# Fitting a helical minibinder to a DUF3127 protein

The target, a DUF3127 domain-containing protein from Bacteroidota, presents a site built mostly of β-strands, where aromatic rings lie among lysines, arginines and neutral polar groups. A binder must cover the rings while leaving their charged and polar neighbours either paired or exposed to water.

Target sequence: MAFELTGKLIVKEDTVKISDRFQKREFVIDVPNEKNPEWNDTIKFQITQDRVDLIEPFNIGEDVKVAFNIRGKKWERDGRVNYFTNLEAWKIDKAGGGAGNAPSGAPMPDQLEELPPEEGGDDFPF

Starting binder, 86 residues: SYEAVERVIRLGEELMERMLKEFAEENEGKSDDELIAGFDEIFDDFMNRLDDLVEEYGISEADSNVIFELAFSVFLYAFDEVIENR

Modelled complex:
Amino acid sequence: MAFELTGKLIVKEDTVKISDRFQKREFVIDVPNEKNPEWNDTIKFQITQDRVDLIEPFNIGEDVKVAFNIRGKKWERDGRVNYFTNLEAWKIDKAGGGAGNAPSGAPMPDQLEELPPEEGGDDFPF
Amino acid sequence: SYEAVERVIRLGEELMERMLKEFAEENEGKSDDELIAGFDEIFDDFMNRLDDLVEEYGISEADSNVIFELAFSVFLYAFDEVIENR
């Protein structure tokens, strides 16, 4: 599934490199709530692998438009159930500077023909 | 412990690489749809084996959840690479 959100960049985490091929970076945007302007949502995204530098050109405080996929999976064992959900960013643009690239406001296509938009990876705790 | 968590993550990466290599070899010549149909089974098998490692090394519940979330994200990427590089 492909989606877009626009908000103010408030956190840029360092890239976590697990191996030469597995790396991840997280960032957070502050998304205005139109119905309750005193309440914003703080939304964390993941960028993995060769895309971890996508956020690098953007500074804390800038408004950005994030194209992302939502990925999810259930895992169940011995009566324990886990639901995993990732917001995986694949394109980041400066807000207000981009041309309207999604007709009628539809979600972005879920992949490009040359490059899949999806990457995975989590940090381990250190 | 910190050292045990790091070791389980490294072992999990090695396990994932081996399992996905075997999956790619067993499914050589199949379509993308056929490979995708196998995703749930190999994912569950991997996670179950990773859970065994977590138990073996006495990882706390909180640290285990972090490991499982990391494993899910990395596995998704690695499985997509199997499809792309066949």
């Amino acid at each position: 599934m492909a989606f877009e959100l626009t908000g103010k960049l408030i956190v840029k985490e360092d890239t976590v490199k697990i191996s030469d091929r597995f790396q991840k970076r997280e960032f957070v945007i502050d998304v205005p709530n139109e119905k309750n302007p005193e309440w914003n949502d703080t939304i964390k995204f993941q960028i993995t692998q060769d895309r971890v530098d996508l956020i690098e050109p953007f500074n804390i405080g800038e408004d950005v438009k994030v194209a992302f996929n939502i990925r999810g999976k259930k895992w169940e064992r011995d009566g324990r159930v886990n639901y995993f959900t990732n917001l995986e960013a694949w394109k980041i643009d400066k807000a207000g500077g981009g041309a309207g690239n999604a007709p009628s406001g539809a979600p972005m296509p879920d992949q490009l023909e040359e490059l899949p938009p999806e990457e995975g990876g989590d940090d381990f705790p250190f | 412990s910190y050292e045990a968590v790091e070791r389980v993550i490294r072992l999990g990466e090695e396990l994932m690489e081996r399992m996905l290599k075997e999956f790619a070899e067993e499914n050589e010549g199949k379509s993308d749809d056929e490979l995708i149909a196998g995703f749930d089974e190999i994912f569950d098998d991997f996670m179950n084996r990773l859970d065994d490692l977590v138990e073996e090394y006495g990882i706390s519940e909180a640290d285990s959840n972090v490991i499982f979330e990391l494993a899910f994200s990395v596995f998704l990427y690695a499985f997509d690479e199997v499809i792309e590089n066949r």

Nothing here has been measured: all structures and effects on binding are a model's predictions.

Binder helix 1 lies beside target I18, S19 and F22, helix 2 runs along target K73, W75 and R77, and helix 3 crosses target F84 and N86. Each design modifies the best design so far and is compared with it.

## 1. E17->F/E69->Q

Predicted affinity increases with E17->F/E69->Q, and both substitutions are kept. In helix 1, E17 only grazes target F22, whereas F17 packs against target R21. In helix 3, position 69 trades packing on target F84 for a hydrogen bond to target N86, a natural partner for an amide. The pose also shifts, bringing binder Y77 against target F22 and into a hydrogen bond with target Q49, so neither substitution can claim the gain alone.

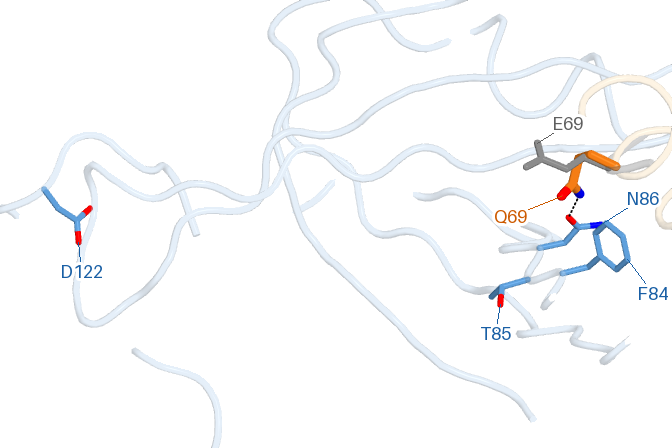
E69->Q near target F84, T85 and N86, with the old side chain gray, the new one orange and target residues blue. Throughout, dashed lines are the polar contacts of just the one model drawn; the discussion ignores those that don't recur across predictions.

## 2. E13->D

E13->D leaves computed binding about level and is not retained. The shorter acid in helix 1 still hydrogen-bonds to target S19 and now packs against it too. Either carboxylate apparently reaches this partner.

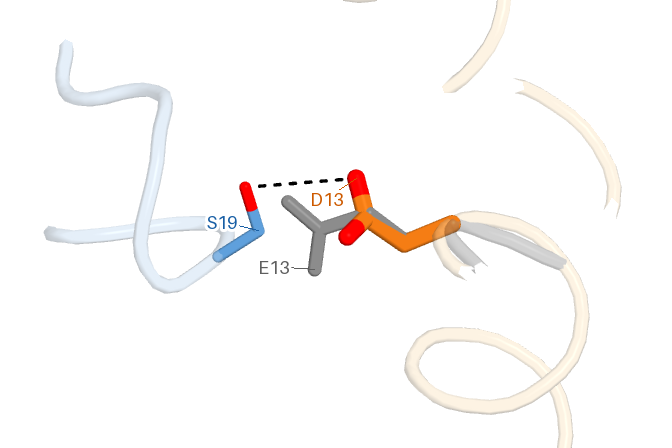
E13->D beside target S19, with the old binder overlaid on the new pose.

## 3. E13->D/F68->L/Y77->A

With E13->D/F68->L/Y77->A, predicted affinity decreases, and the set is discarded. D13 keeps the bond to target S19, and L68 in helix 3 covers target W75 and F84 as phenylalanine does. A77, further along that helix, still touches target F22 but loses the tyrosine's packing and hydrogen bond with target Q49. That is the most visible loss, but the combination does not establish it as the cause.

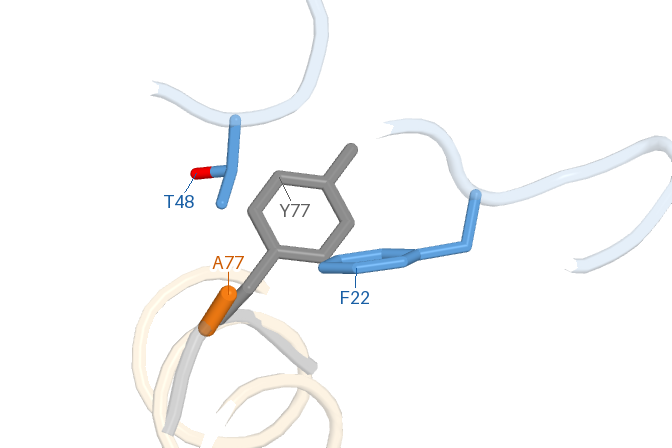
Y77->A near target F22 and T48, with the old binder overlaid on the new pose.

## 4. F43->L/D52->S

Computed binding goes down sharply for F43->L/D52->S, which is dropped. Beforehand, helix 2 packs F43 against target K73 and F84 and pairs D52 with target R77. The substitutions remove both a ring and a charge, but the resulting pose is too uncertain to show new contacts or apportion the damage.

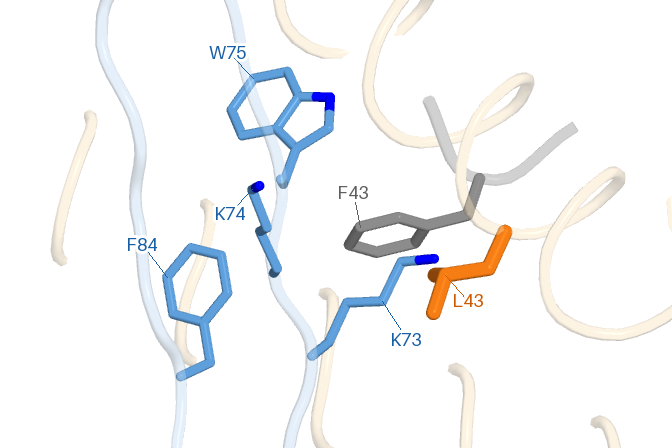
F43->L with target K73, K74, W75 and F84.

## 5. F68->L/V74->M/L76->S

F68->L/V74->M/L76->S, all in helix 3, increases predicted affinity and becomes the best design so far. L68 preserves the packing on target W75 and F84, and M74 succeeds valine against target F22. S76 only brushes target R71 and E88, where leucine packs on the arginine. Flexible methionine may fit the ring better, and serine may suit the charged surroundings, but neither effect is isolated. Binder Y77 loses its hydrogen bond to target Q49 despite the overall gain.

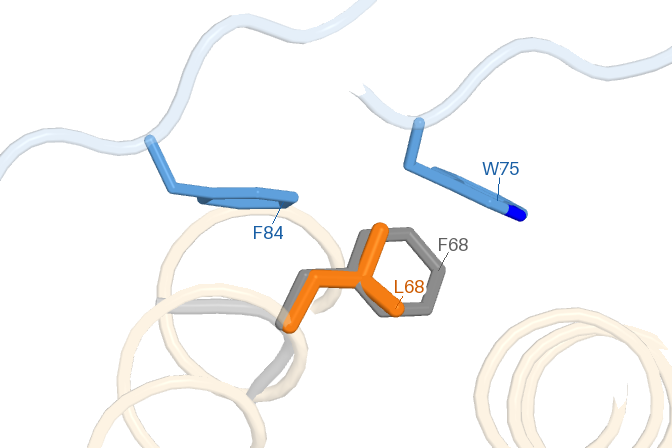
F68->L beside target W75 and F84, with the old binder overlaid on the new pose.

## 6. Y77->A

On its own, Y77->A makes computed binding go up, and it is carried forward. Alanine retains contact with target F22 and releases target Q49, which now hydrogen-bonds to binder E81. The tyrosine, already without its own hydrogen bond, may have been obstructing that pairing. The same substitution belongs to the unfavorable design 3, so its value appears to depend on the accompanying residues.

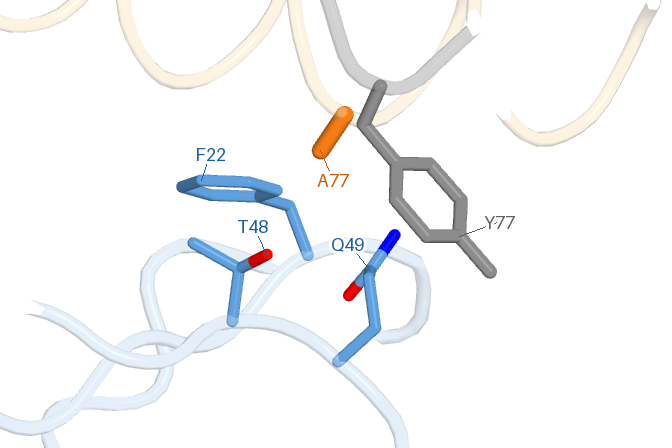
Y77->A among target F22, T48 and Q49.

## 7. R10->E/E13->R

The charge swap R10->E/E13->R causes a large decrease in predicted affinity and is not kept. R10 has only a marginal contact with target I18, while E13 hydrogen-bonds to target S19; neither replacement holds a steady contact. Binder F17 also leaves target R21, and binder S73 loses its bond to target Q46. An arginine at 13 plausibly fits poorly near target R21, though the two reversals are not separated.

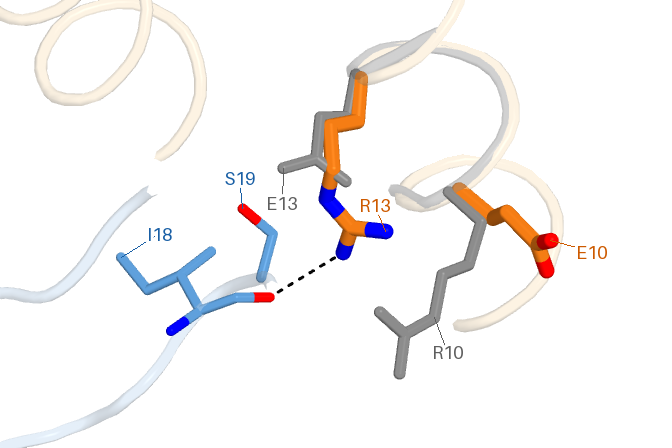
R10->E/E13->R near target I18 and S19, with the old binder overlaid on the new pose.

## 8. E13->P

Computed binding goes down steeply with E13->P, so glutamate stays. Proline packs against target I18 and S19 but gives up the hydrogen bond to the serine. Lacking a backbone NH, it may also distort helix 1. Farther away, binder F43 loses contact with target F84. Since aspartate is tolerated, the position seems to favor a hydrogen-bond acceptor on an intact helix.

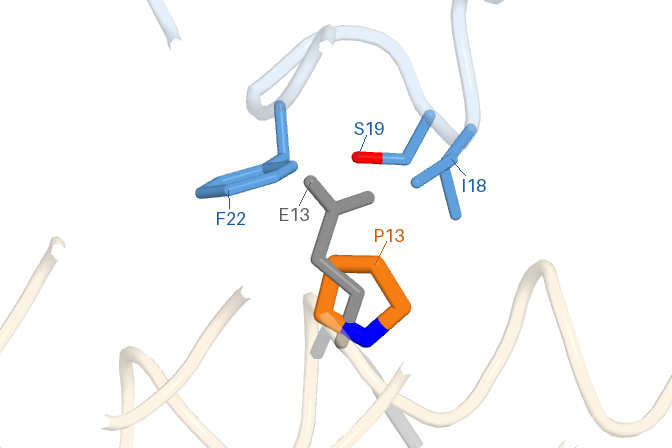
E13->P near target I18, S19 and F22, with the old binder overlaid on the new pose.

## 9. F17->L/Q69->N/F72->K

For F17->L/Q69->N/F72->K, predicted affinity decreases greatly, and none of the three is adopted. As the pose shifts, position 17 moves from target R21 to F22, and N69 packs on target F84 instead of bonding to N86. Binder F72, in helix 3, spans target R71, G72, K73, F84 and N86. Lysine keeps the packing on K73 and F84 and hydrogen-bonds to N86, while binder S73 loses that partner. Exchanging a broad ring for a cation beside basic residues is a likely cost, although it is not tested alone.

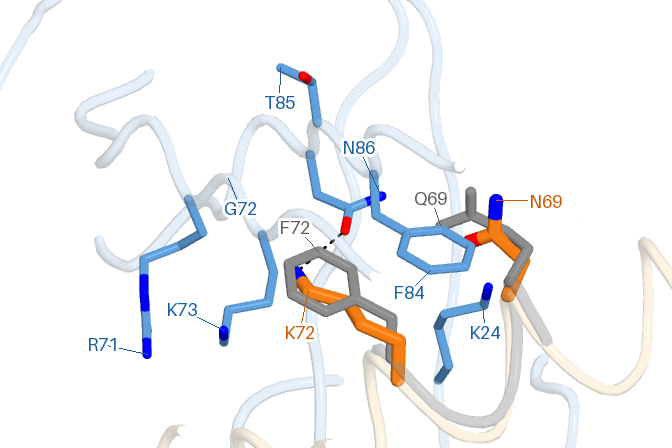
Q69->N/F72->K with target K24, R71, G72, K73, F84, T85 and N86.

## 10. E14->D/F39->Q

Predicted affinity increases with E14->D/F39->Q, making this the best design so far. Position 14 in helix 1 has no steady target contact with either acid. Q39 in helix 2 packs on target K73 as phenylalanine does, and its amide may be more comfortable near the lysine's charge. Binder F72 gains contact with target T85 and binder A77 with target Q49, while binder D40 stops packing on K73. These small adjustments do not clearly explain the gain.

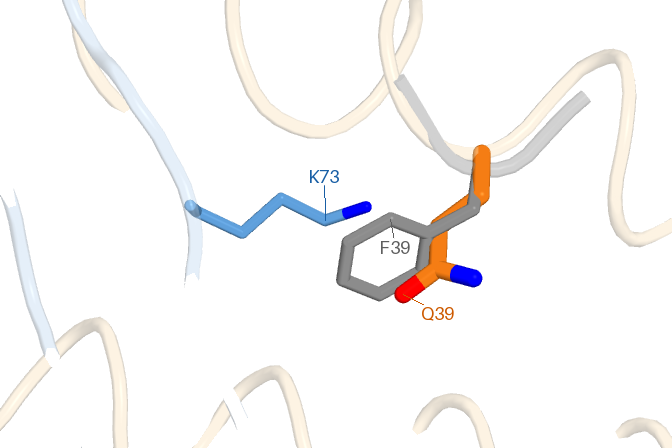
F39->Q beside target K73.

## 11. D14->Y/D52->N

D14->Y/D52->N makes little difference to computed binding and is set aside. Even tyrosine finds no steady partner from position 14. N52 replaces the salt bridge to target R77 with a hydrogen bond, suggesting that a neutral acceptor can serve here.

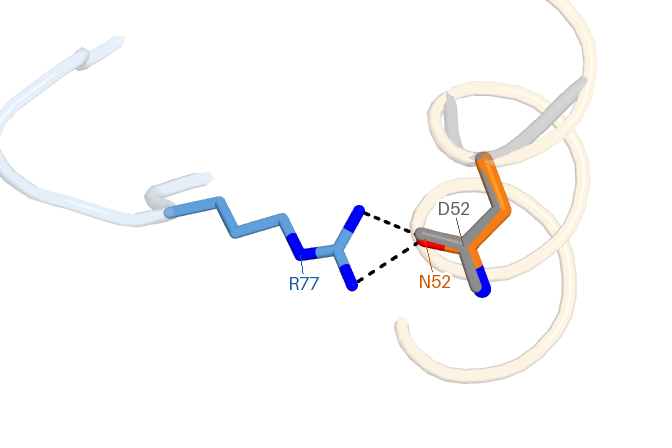
D52->N beside target R77, with the old binder overlaid on the new pose.

## 12. F72->D/S76->Y

With F72->D/S76->Y, computed binding goes down by a wide margin, and the pair is rejected. D72 packs on target F84 and hydrogen-bonds to N86, but abandons target R71, G72, K73 and T85. Y76 reaches beyond serine to pack on target R71 and K73, while binder S73 loses its bonds to target Q46 and N86. With design 9, this suggests that neither charge readily replaces the ring at 72, though the bulky tyrosine may contribute.

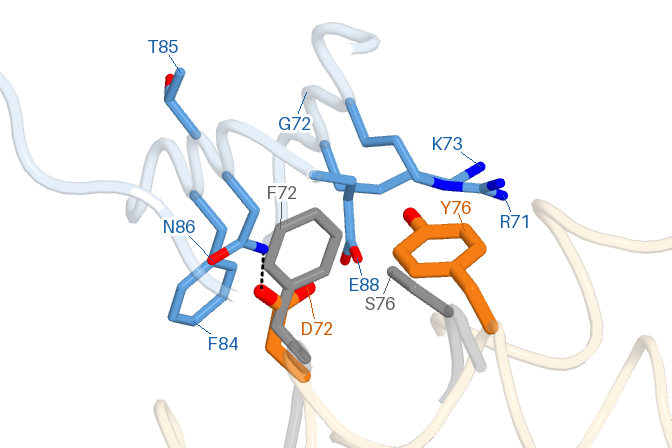
F72->D/S76->Y with target R71, G72, K73, F84, T85, N86 and E88.

## 13. M47->F/L68->M

Predicted affinity is essentially unchanged by M47->F/L68->M, and the earlier residues stay. Both positions, one in helix 2 and one in helix 3, pack on target W75 and F84 before and after. This aromatic patch seems to accept several hydrophobic shapes.

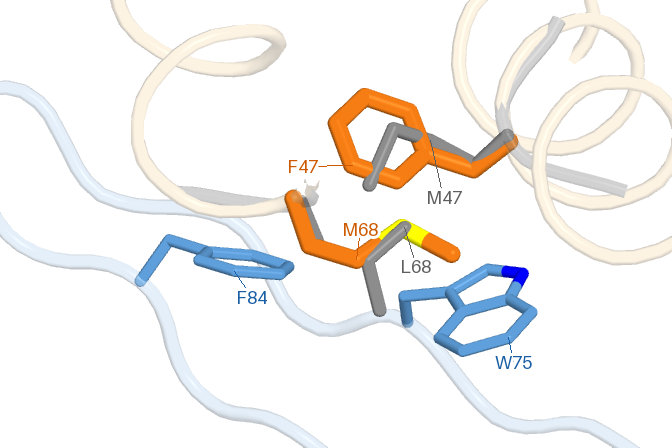
M47->F/L68->M against target W75 and F84.

## 14. N48->D/Q69->K

N48->D/Q69->K holds computed binding roughly steady and is not carried forward. D48 in helix 2 preserves asparagine's hydrogen bond to target W75, along with its packing and backbone hydrogen bond at target R77, and adds a salt bridge to that arginine. K69 loses the bond to target N86 and only skims it and F84. The effects may cancel, or both may be small.

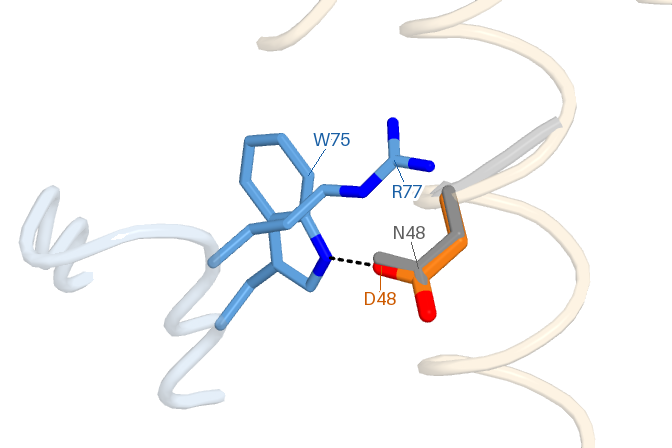
N48->D beside target W75 and R77.

## 15. N65->T/Q69->L

After N65->T/Q69->L, predicted affinity stays about the same, so neither is kept. Position 65 in helix 3 makes no steady target contact either way. L69 exchanges the hydrogen bond to target N86 for packing on F84, which again suggests that this bond is dispensable.

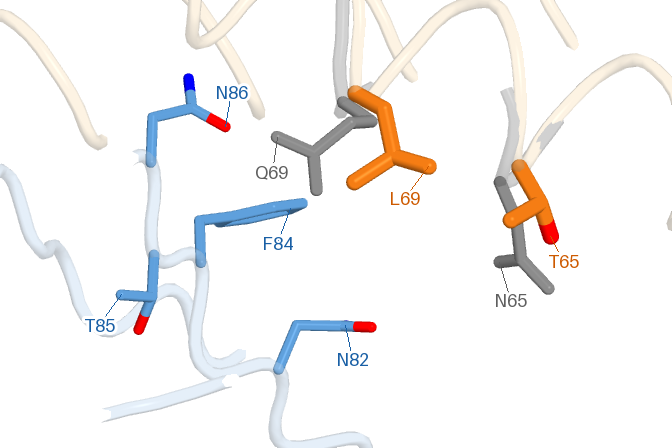
N65->T/Q69->L near target N82, F84, T85 and N86.

## 16. D52->V/D80->V

Predicted affinity decreases when D52->V/D80->V is introduced, and both aspartates are retained. V52 scarcely reaches target R77, and V80 in helix 3 has no steady contact, so the salt bridges to target R77 and R71 vanish. Binder N48 also loses its packing and backbone bond with R77. Binder E55 takes up that arginine, and D80's like-charge approach to target E88 disappears, but apparently these do not compensate.

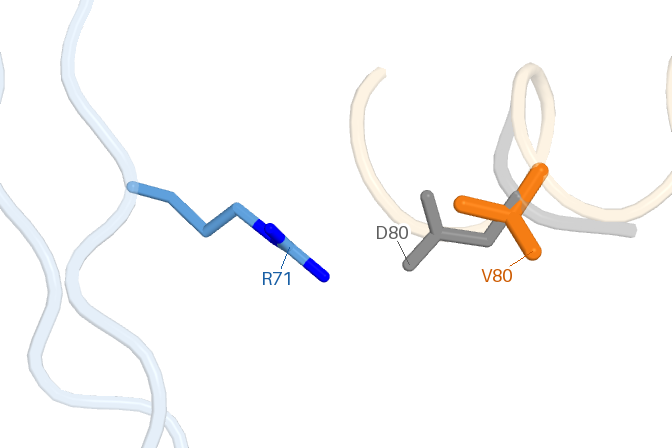
D80->V near target R71.

## 17. D51->A

D51->A has no clear effect on computed binding and is not adopted. In helix 2, D51 packs on target W75 and forms salt bridges with target R77 and R80. Alanine packs on W75 and R77, while binder E55 pairs with R77 and binder E61 with R80. Neighbouring acids seem able to stand in for the lost charge.

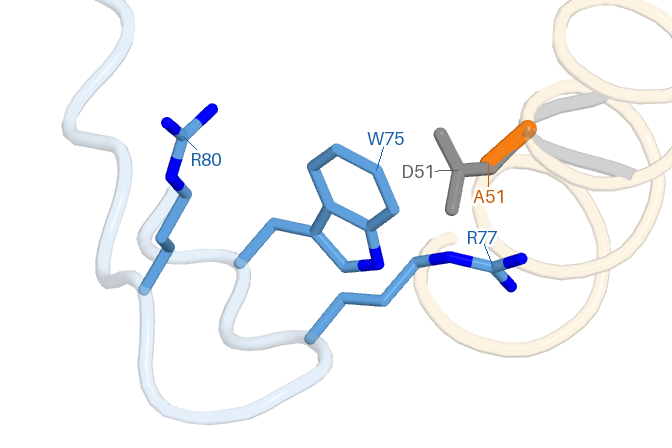
D51->A among target W75, R77 and R80.

## 18. F17->A/E55->Q

Predicted affinity barely moves with F17->A/E55->Q, leaving the best design so far in place. A17 only brushes target R21, which binder E13 now packs against. Position 55 in helix 2 stays at the fringe of target R80, whether acid or amide. The ring at 17 therefore appears unnecessary in this setting.

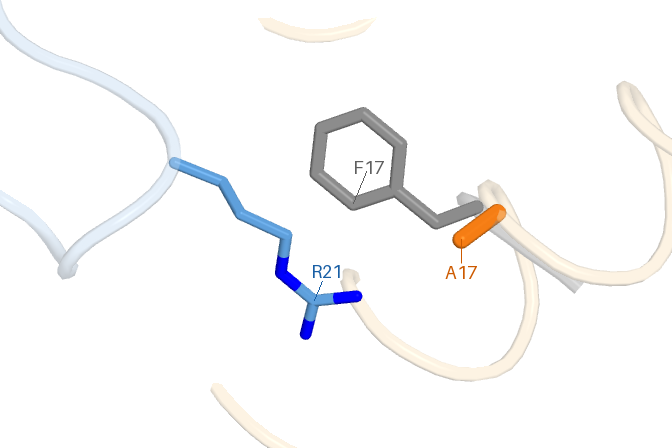
F17->A beside target R21.

## The resulting binder

Design 10 is the best overall, with a confidently modelled interface and far higher predicted affinity than the start. It carries E14->D/E17->F/F39->Q/F68->L/E69->Q/V74->M/L76->S/Y77->A.

Final sequence: SYEAVERVIRLGEDLMFRMLKEFAEENEGKSDDELIAGQDEIFDDFMNRLDDLVEEYGISEADSNVILQLAFSMFSAAFDEVIENR

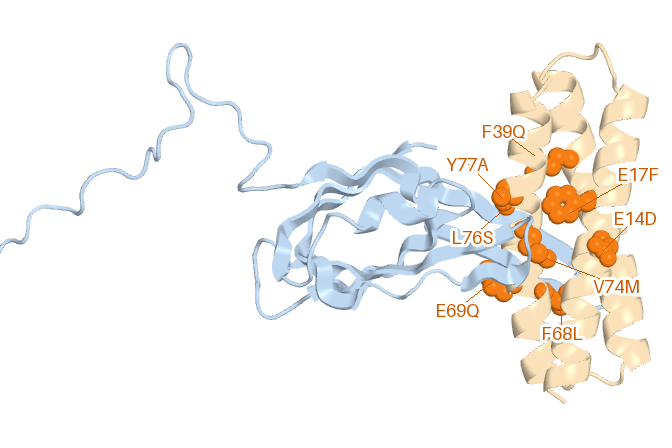
The whole complex, with the target pale blue, the binder pale orange and side chains that differ from the start as orange spheres.

## What the target asks of a binder

The predictions favor a hydrophobic centre over target W75, F84 and the stretch from R71 to K73. Binder F72 and F43 are best kept aromatic, although the evidence for each comes from combined substitutions. Positions 47 and 68 accept different large nonpolar side chains. At target F22, methionine at binder 74 and a small residue at 77 are favored, the latter leaving target Q49 available to binder E81.

Around this centre, the modelled interface relies on polar partners: an acid at binder 13 for target S19, serine at 73 for target Q46 and N86, acids or amides at 48 and 52 for target W75 and R77, and acids at 40 and 80 for target K73 and R71. Binder positions 14, 17, 51 and 69 allow more freedom.

The predictions disfavor proline at 13, reversing the charges at 10 and 13 together, combinations that put a charge at 72, and replacing the acids at both 52 and 80 with valine. A lost salt bridge appears affordable where another polar interaction takes its place.